Biochemist: The target is nicotinate ribosyltransferase, with this sequence: MSDQVFIGHDYFNAWYVDGALKESAKPDYLNIETLMTVFPDADVYWMDDDMYDELLNGDDYPVDLRDVPLDRMRKIQ

The starting nanobody, numbered sequentially like the target, is: QVQLVESGGRLVQTGGSLRLSCAASGDIFSPNFMGWFRQAPGKEREFVAAIFIRPGLIYYADSVAGRFTISRDNAKNTVALQMNSLKPEDTAIYYCAADVRTSSGKNYLYWGQGTQVTVSS

Here is the predicted structure of the unmutated complex.
């Protein structure tokens, strides 16, 4: 079974599978609540505006989940 | 308002095939997700198959991968589930689901009433 990790924010969400970025998109296209329903065992993190600006700084989500500071985020599932 | 109506559920023998259909109704309907879940008696509802329309990703539960195929007809706002090599373990009520944006911009997951699939030995 693949490991699913979702990162949520007001502007862009991210979907990691087995530690690799599979998709990132605006919430209208990648809805966290829908993903939690499809993948109820997935870990889900939320990124506030300050963290979003710090992590991305105008760039895309990291390809490797190891480059995402999950320990600084709020785990919501 | 969005309404989802499933059809096609029936009794079929092990090894048989069945095609389910789900029609979404509404003046303007553009979901980002359409999918199938199922629930057997005494069990929790489980994911079966889904289409994430943008960027066109398709996912299957491990228990059905290689046997079931989900497809969508954009012109008719319908989603179908082709179920092959059916097993008694596939016996369940099958529910169609779709996410729909409200006027407030929030997405809600809508569910159909379900269609019964029974696979006999």
């Amino acid at each position: 079974m693949s490991d699913q990790v979702f990162i949520g924010h007001d502007y862009f969400n991210a979907w990691y599978v087995d530690g690799a970025l599979k998709e990132s998109a605006k919430p209208d296209y990648l809805n966290i609540e829908t993903l939690m329903t499809v993948f109820p065992d997935a870990d889900v993190y939320w990124m506030d505006d300050d963290m979003y600006d710090e992590l991305l700084n105008g760039d895309d989500y990291p390809v490797d989940l190891r480059d995402v500071p999950l320990d600084r985020m709020r785990k919501i599932q | 308002q969005v309404q989802l109506v499933e059809s096609g559920g029936r009794l079929v023998q092990t090894g048989g095939s069945l095609r389910l259909s789900c029609a979404a109704s509404g003046d303007i309907f553009s979901p980002n997700f359409m999918g199938w879940f199922r629930q057997a008696p005494g069990k929790e509802r489980e994911f079966v198959a889904a289409i994430f329309i943008r960027p066109g990703l398709i996912y299957y539960a491990d228990s059905v991968a290689g046997r079931f195929t989900i497809s969508r007809d954009n012109a008719k706002n319908t989603v179908a589930l082709q179920m092959n090599s059916l097993k008694p373990e596939d016996t369940a009520i099958y529910y169609c689901a779709a996410d729909v944006r409200t006027s407030s911009g929030k997405n809600y997951l809508y569910w159909g009433q379900g269609t019964q699939v029974t696979v006999s030995s």

Structural biologist: All structures and binding effects here are computed, and only experiments could confirm them.

Biochemist: What does F52I, in the binder's CDR2, do?

Structural biologist: It is predicted to diminish binding. Phe52 lies against the target's Trp15, Leu35 and Val38, and with isoleucine there is no reliable placement of the binder. Isoleucine is also hydrophobic, but probably cannot cover this patch as a broad aromatic ring does. The starting sequence remains the working design.

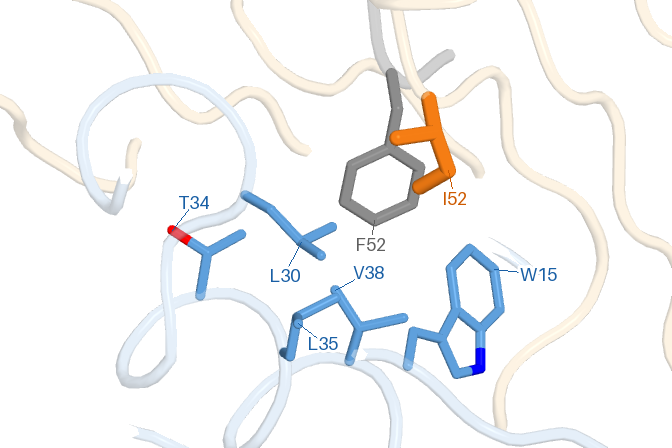
F52I near target Trp15, Leu35 and Val38, with the old side chain gray, the new one orange and target residues blue. Dashes in these pictures mark polar contacts in a single prediction; the description keeps to bonds found in a majority of the models.

Biochemist: How about Y59R/N107Q, in CDR2 and CDR3?

Structural biologist: The modelled interface improves, and this becomes the working design. Tyr59 rests on the target's Trp15, whereas arginine reaches Met1 and Phe39. Asn107 only grazes target Pro27, Asp28 and Asn31, while the longer glutamine meets Asp28 and hydrogen-bonds to its backbone. The binder's Phe52 also picks up Thr34. Extra reach may help at either position, but the two mutations share the credit.

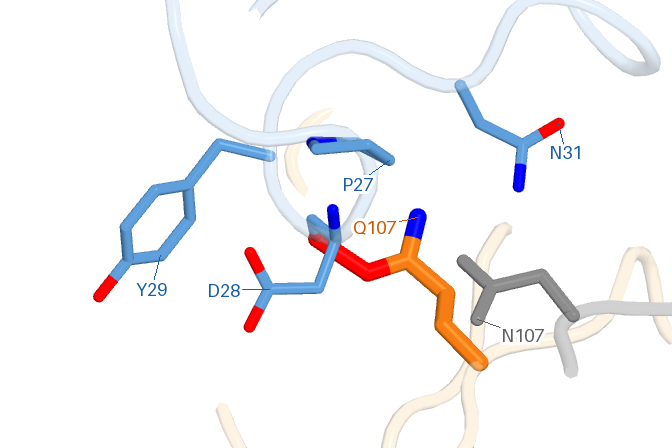
N107Q beside target Pro27, Asp28, Tyr29 and Asn31.

Biochemist: And F52V/R54Q, both in CDR2?

Structural biologist: That variant is expected to be a much weaker binder, and its position on the target is uncertain. In the working design, Phe52 spans target Trp15, Thr34, Leu35, Val38 and Phe39, and Arg54 forms a salt bridge with Glu23. Valine is far smaller than phenylalanine and glutamine has no charge, so either loss could matter.

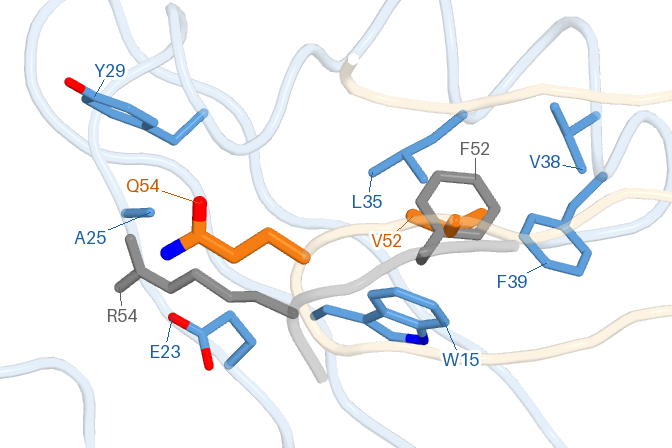
F52V/R54Q with target residues including Trp15, Glu23, Leu35 and Val38.

Biochemist: What happens with D99S in CDR3?

Structural biologist: Predicted binding falls sharply. Asp99 touches and hydrogen-bonds to Thr34 on a target helix, and the serine variant has no dependable pose. Serine can form hydrogen bonds too, but it is shorter and neutral, so I infer that the carboxylate's reach or charge is important.

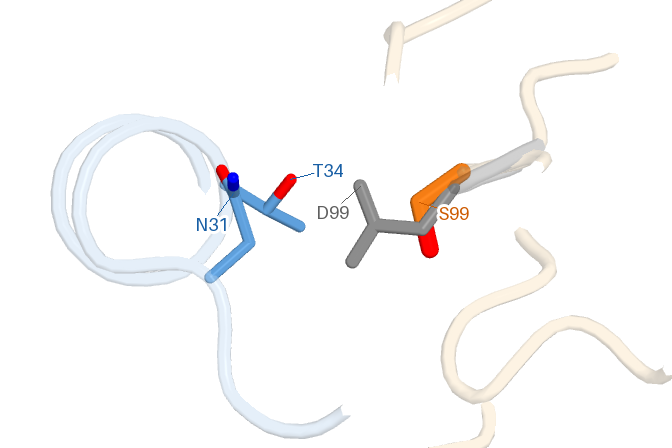
D99S beside target Asn31 and Thr34.

Biochemist: What about P55N in CDR2?

Structural biologist: The modelled interface deteriorates badly. Pro55 nestles against the target's Trp15, Lys22 and Glu23, while asparagine leaves the binding arrangement unresolved. Proline offers a nonpolar ring and restrains the backbone, and a flexible, polar replacement plausibly gives up both advantages.

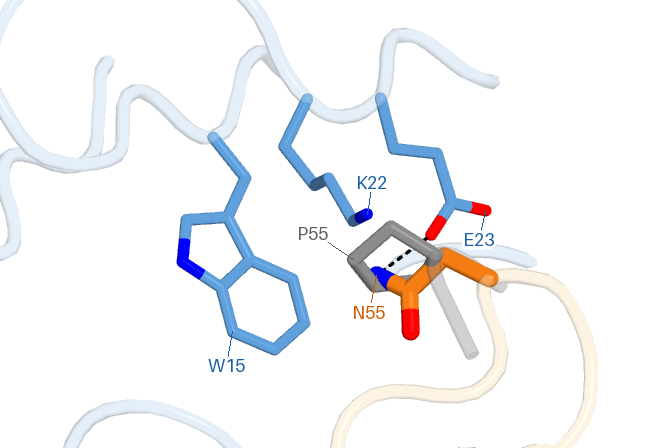
P55N near target Trp15, Lys22 and Glu23.

Biochemist: Does S104G in CDR3 change anything?

Structural biologist: Predicted binding is essentially unchanged, so the working design keeps serine. Neither residue makes lasting contact with the target. The binder's Gln107 loses its hydrogen bond to the Asp28 backbone at no evident cost, which suggests that this bond contributes little.

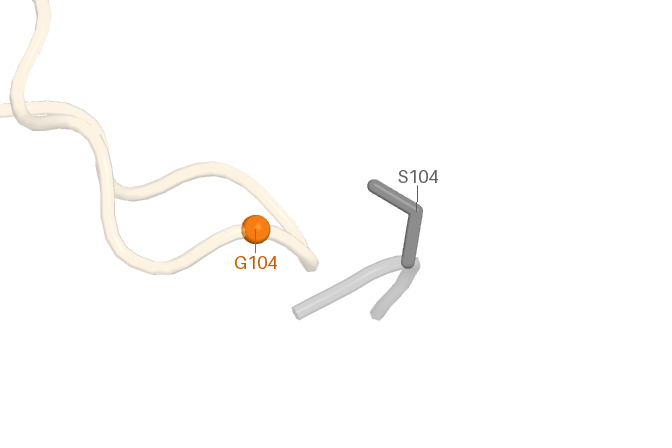
S104G, with no target residue close enough to be drawn.

Biochemist: How does L57M/L109Y, in CDR2 and CDR3, fare?

Structural biologist: It is predicted to diminish binding greatly. Leu57 leans on the target's Trp15 and Leu109 on Thr37, but the variant cannot be placed with confidence. Methionine is more flexible than leucine, and tyrosine is bulkier and might crowd the helix. I cannot separate their effects.

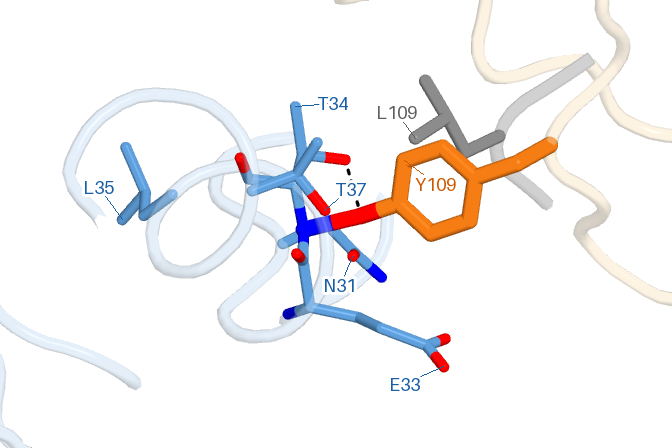
L109Y near target Asn31, Glu33, Thr34, Leu35 and Thr37.

Biochemist: And N32L/D99F, in CDR1 and CDR3?

Structural biologist: A far weaker binder is expected, with no well-defined pose. Asn32 touches the target's Tyr29 and hydrogen-bonds to its backbone, while Asp99 bonds to Thr34. Neither new side chain can make those bonds, so hydrophobic bulk seems a poor trade for at least one of these polar contacts.

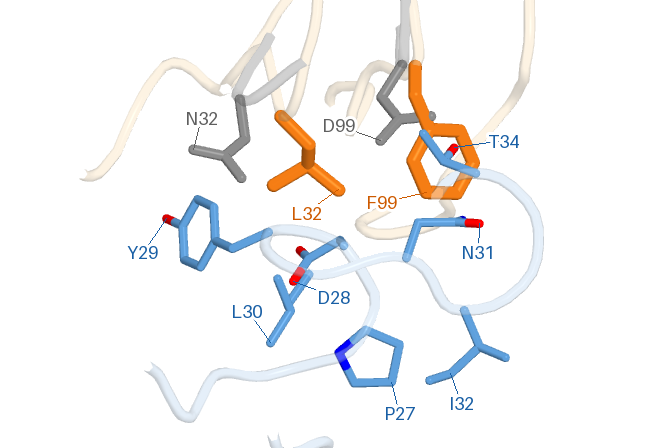
N32L/D99F laid onto the earlier pose, near target residues including Tyr29, Asn31 and Thr34.

Biochemist: What comes of A50K in CDR2 combined with L109Y?

Structural biologist: Here the modelled interface deteriorates severely, and no trustworthy arrangement emerges. Ala50 just brushes the target's Val38, so lysine may force a long, charged chain into a tight nonpolar space. Leu109's contact with Thr37 is at stake as well. L109Y appears in both this and the L57M variant, making it a suspect, but it is never tested alone.

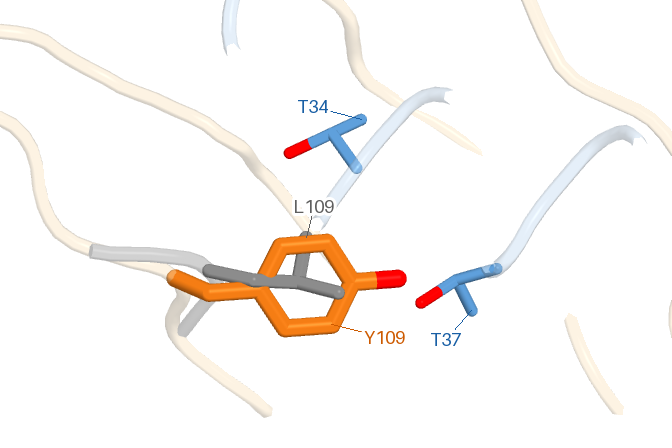
L109Y laid onto the earlier pose, beside target Thr34 and Thr37.

Biochemist: What does S30D/L57I, in CDR1 and CDR2, give?

Structural biologist: It is predicted to boost binding, and both mutations enter the working design. Ser30 has no consistent partner, whereas aspartate lightly touches the target's Tyr29. Ile57 keeps leucine's contact with Trp15, and the binder's Ala50 now settles against Val38. Isoleucine's different branching might make CDR2 fit more snugly, though these small shifts do not show which mutation is responsible.

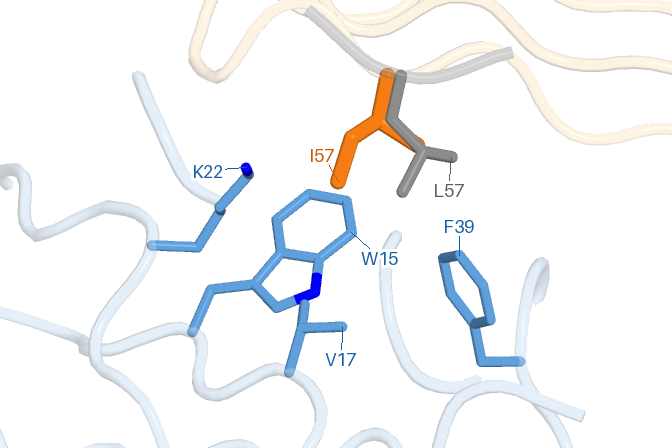
L57I near target Trp15, Val17, Lys22 and Phe39.

Biochemist: What if S104G is made on this new background?

Structural biologist: Now it is expected to be a weaker binder, and serine stays. Position 104 still has no steady target partner, yet the binder's Asp99 loses its contact and hydrogen bond with Thr34. Glycine may loosen CDR3, although the contacts do not explain why the same mutation is harmless on the earlier background.

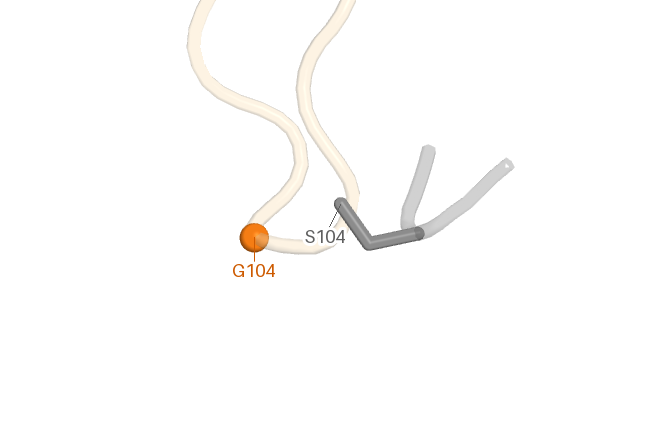
S104G, shown without target residues because none lies close enough.

Biochemist: How about K106P, also in CDR3?

Structural biologist: The modelled interface improves, so Pro106 joins the working design. Lys106 makes no persistent contact, but proline sits against the target's Asp28. The binder's Tyr108 gains Asp28 and Asn31, and Leu109 gains Thr34, while Gln107 lets go of Asp28, hydrogen bond included. Proline probably holds the loop in a shape that presents its neighbours better.

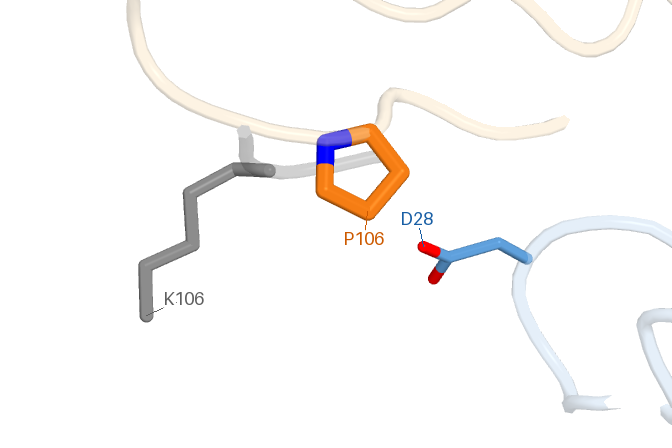
K106P beside target Asp28.

Biochemist: And P55V/R59Y in CDR2?

Structural biologist: Predicted binding drops steeply. Of Pro55's target partners, Trp15, Lys22 and Glu23, valine keeps only Glu23. By now Arg59 touches Val38 and Phe39 and hydrogen-bonds to the Val38 backbone; tyrosine instead bonds to Gln4 and meets Trp15, Lys22 and Phe39.

The binder shifts, its Ala50 and Phe52 leave Val38, and Asn32 trades its backbone bond from Tyr29 to Asp28. New contacts, including a hydrogen bond from binder Arg54 to Tyr29, apparently cannot compensate.

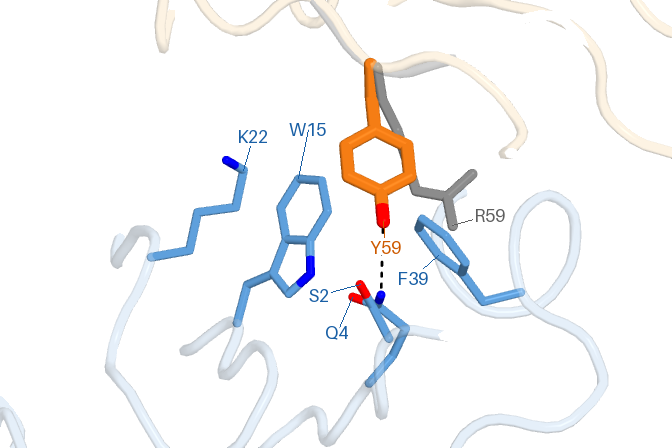
R59Y near target Ser2, Gln4, Trp15, Lys22 and Phe39.

Biochemist: What is the result of R59I/D99S?

Structural biologist: It is expected to be a much weaker binder. Ile59 touches the target's Met1 in place of Val38 and Phe39, and cannot supply arginine's hydrogen bond. Ser99 only skims Thr34, without aspartate's bond. The binder gains contacts with Met1 and Val38, but Asn32, Phe33 and Phe37 lose their packing against Tyr29, Thr34 and Thr37, respectively. D99S alone is already very costly in the earlier prediction, so isoleucine's share is unclear.

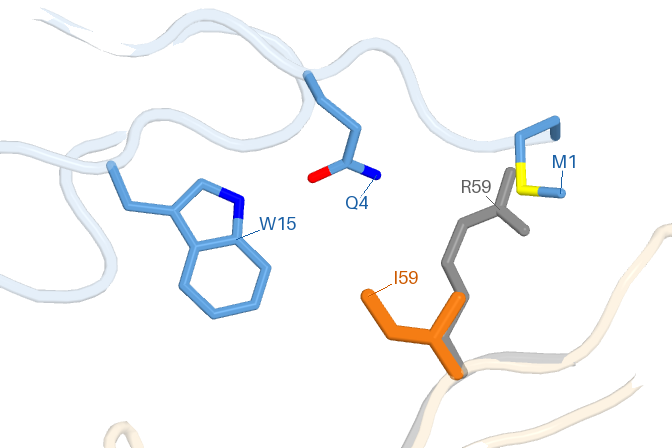
R59I near target Met1, Gln4 and Trp15.

Biochemist: What does F33S in CDR1 do?

Structural biologist: It is predicted to diminish binding drastically, leaving no convincing pose. Phe33 covers Thr34 and Val38, one turn apart on the target helix. A small, polar serine would presumably leave that surface uncovered.

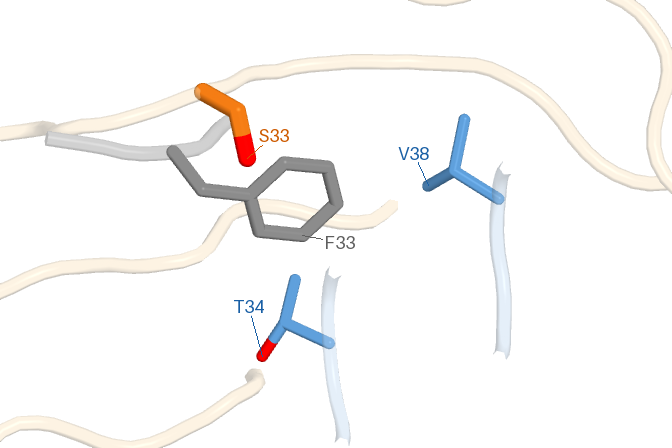
F33S beside target Thr34 and Val38.

Biochemist: And R59Y/P106K, which restores two starting residues?

Structural biologist: The modelled interface deteriorates greatly. Lys106 loses proline's contact with the target's Asp28. Tyr59 bonds to Gln4 and touches Trp15 and Phe39, giving up arginine's bond to the Val38 backbone. The binder shifts, and despite some new contacts, its Ala50 and Phe52 again leave Val38. Both variants with R59Y show this, suggesting that arginine helps keep CDR2 seated on the helix.

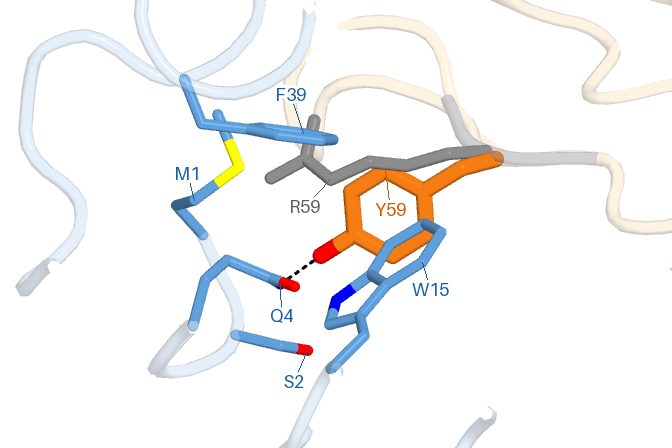
R59Y near target Met1, Ser2, Gln4, Trp15 and Phe39.

Biochemist: Which design comes out best overall?

Structural biologist: The one carrying S30D/L57I/Y59R/K106P/N107Q. It is expected to be a much stronger binder than the start, although its predicted interface is only moderately certain. Its sequence is: QVQLVESGGRLVQTGGSLRLSCAASGDIFDPNFMGWFRQAPGKEREFVAAIFIRPGIIRYADSVAGRFTISRDNAKNTVALQMNSLKPEDTAIYYCAADVRTSSGPQYLYWGQGTQVTVSS

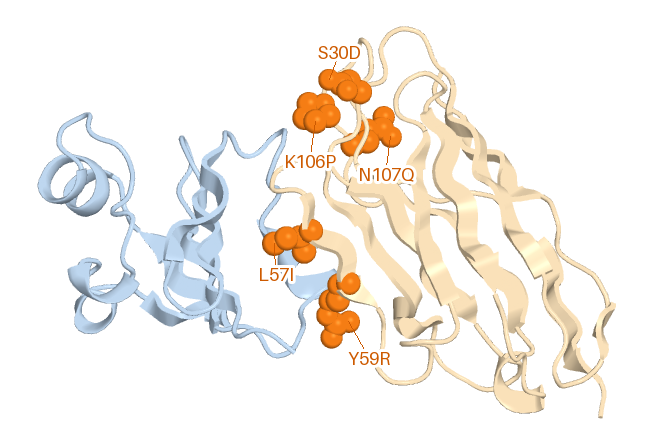
The final complex, with the target pale blue, the binder pale orange and side chains that differ from the start as orange spheres.

Biochemist: So what does this target want from a binder?

Structural biologist: The predictions favor aromatic rings at binder positions 33 and 52, covering the target helix around Thr34 and Val38, with Phe52 extending to Trp15. Compact nonpolar residues surround them: Ala50 at Val38, Pro55 and Ile57 at Trp15, and Leu109 at Thr34 and Thr37. Framework Phe37 and Phe47 add to the cover on the helix.

They also favor well-placed polar groups, most clearly Asp99 bonding to target Thr34. Asn32 bonds to the Tyr29 backbone, Arg54 pairs with Glu23 and Arg59 bonds to the Val38 backbone, though support for these comes from combined mutations. In CDR3, a rigid Pro106 appears to help Tyr108 reach and hydrogen-bond to target Asp28.

On these predictions, avoid shrinking Phe33 or Phe52, replacing Asp99 or either of those prolines, and putting glycine at 104. Be wary of bulk at 50 and 109, and of gaining peripheral contacts at the expense of the hold on Thr34 and Val38.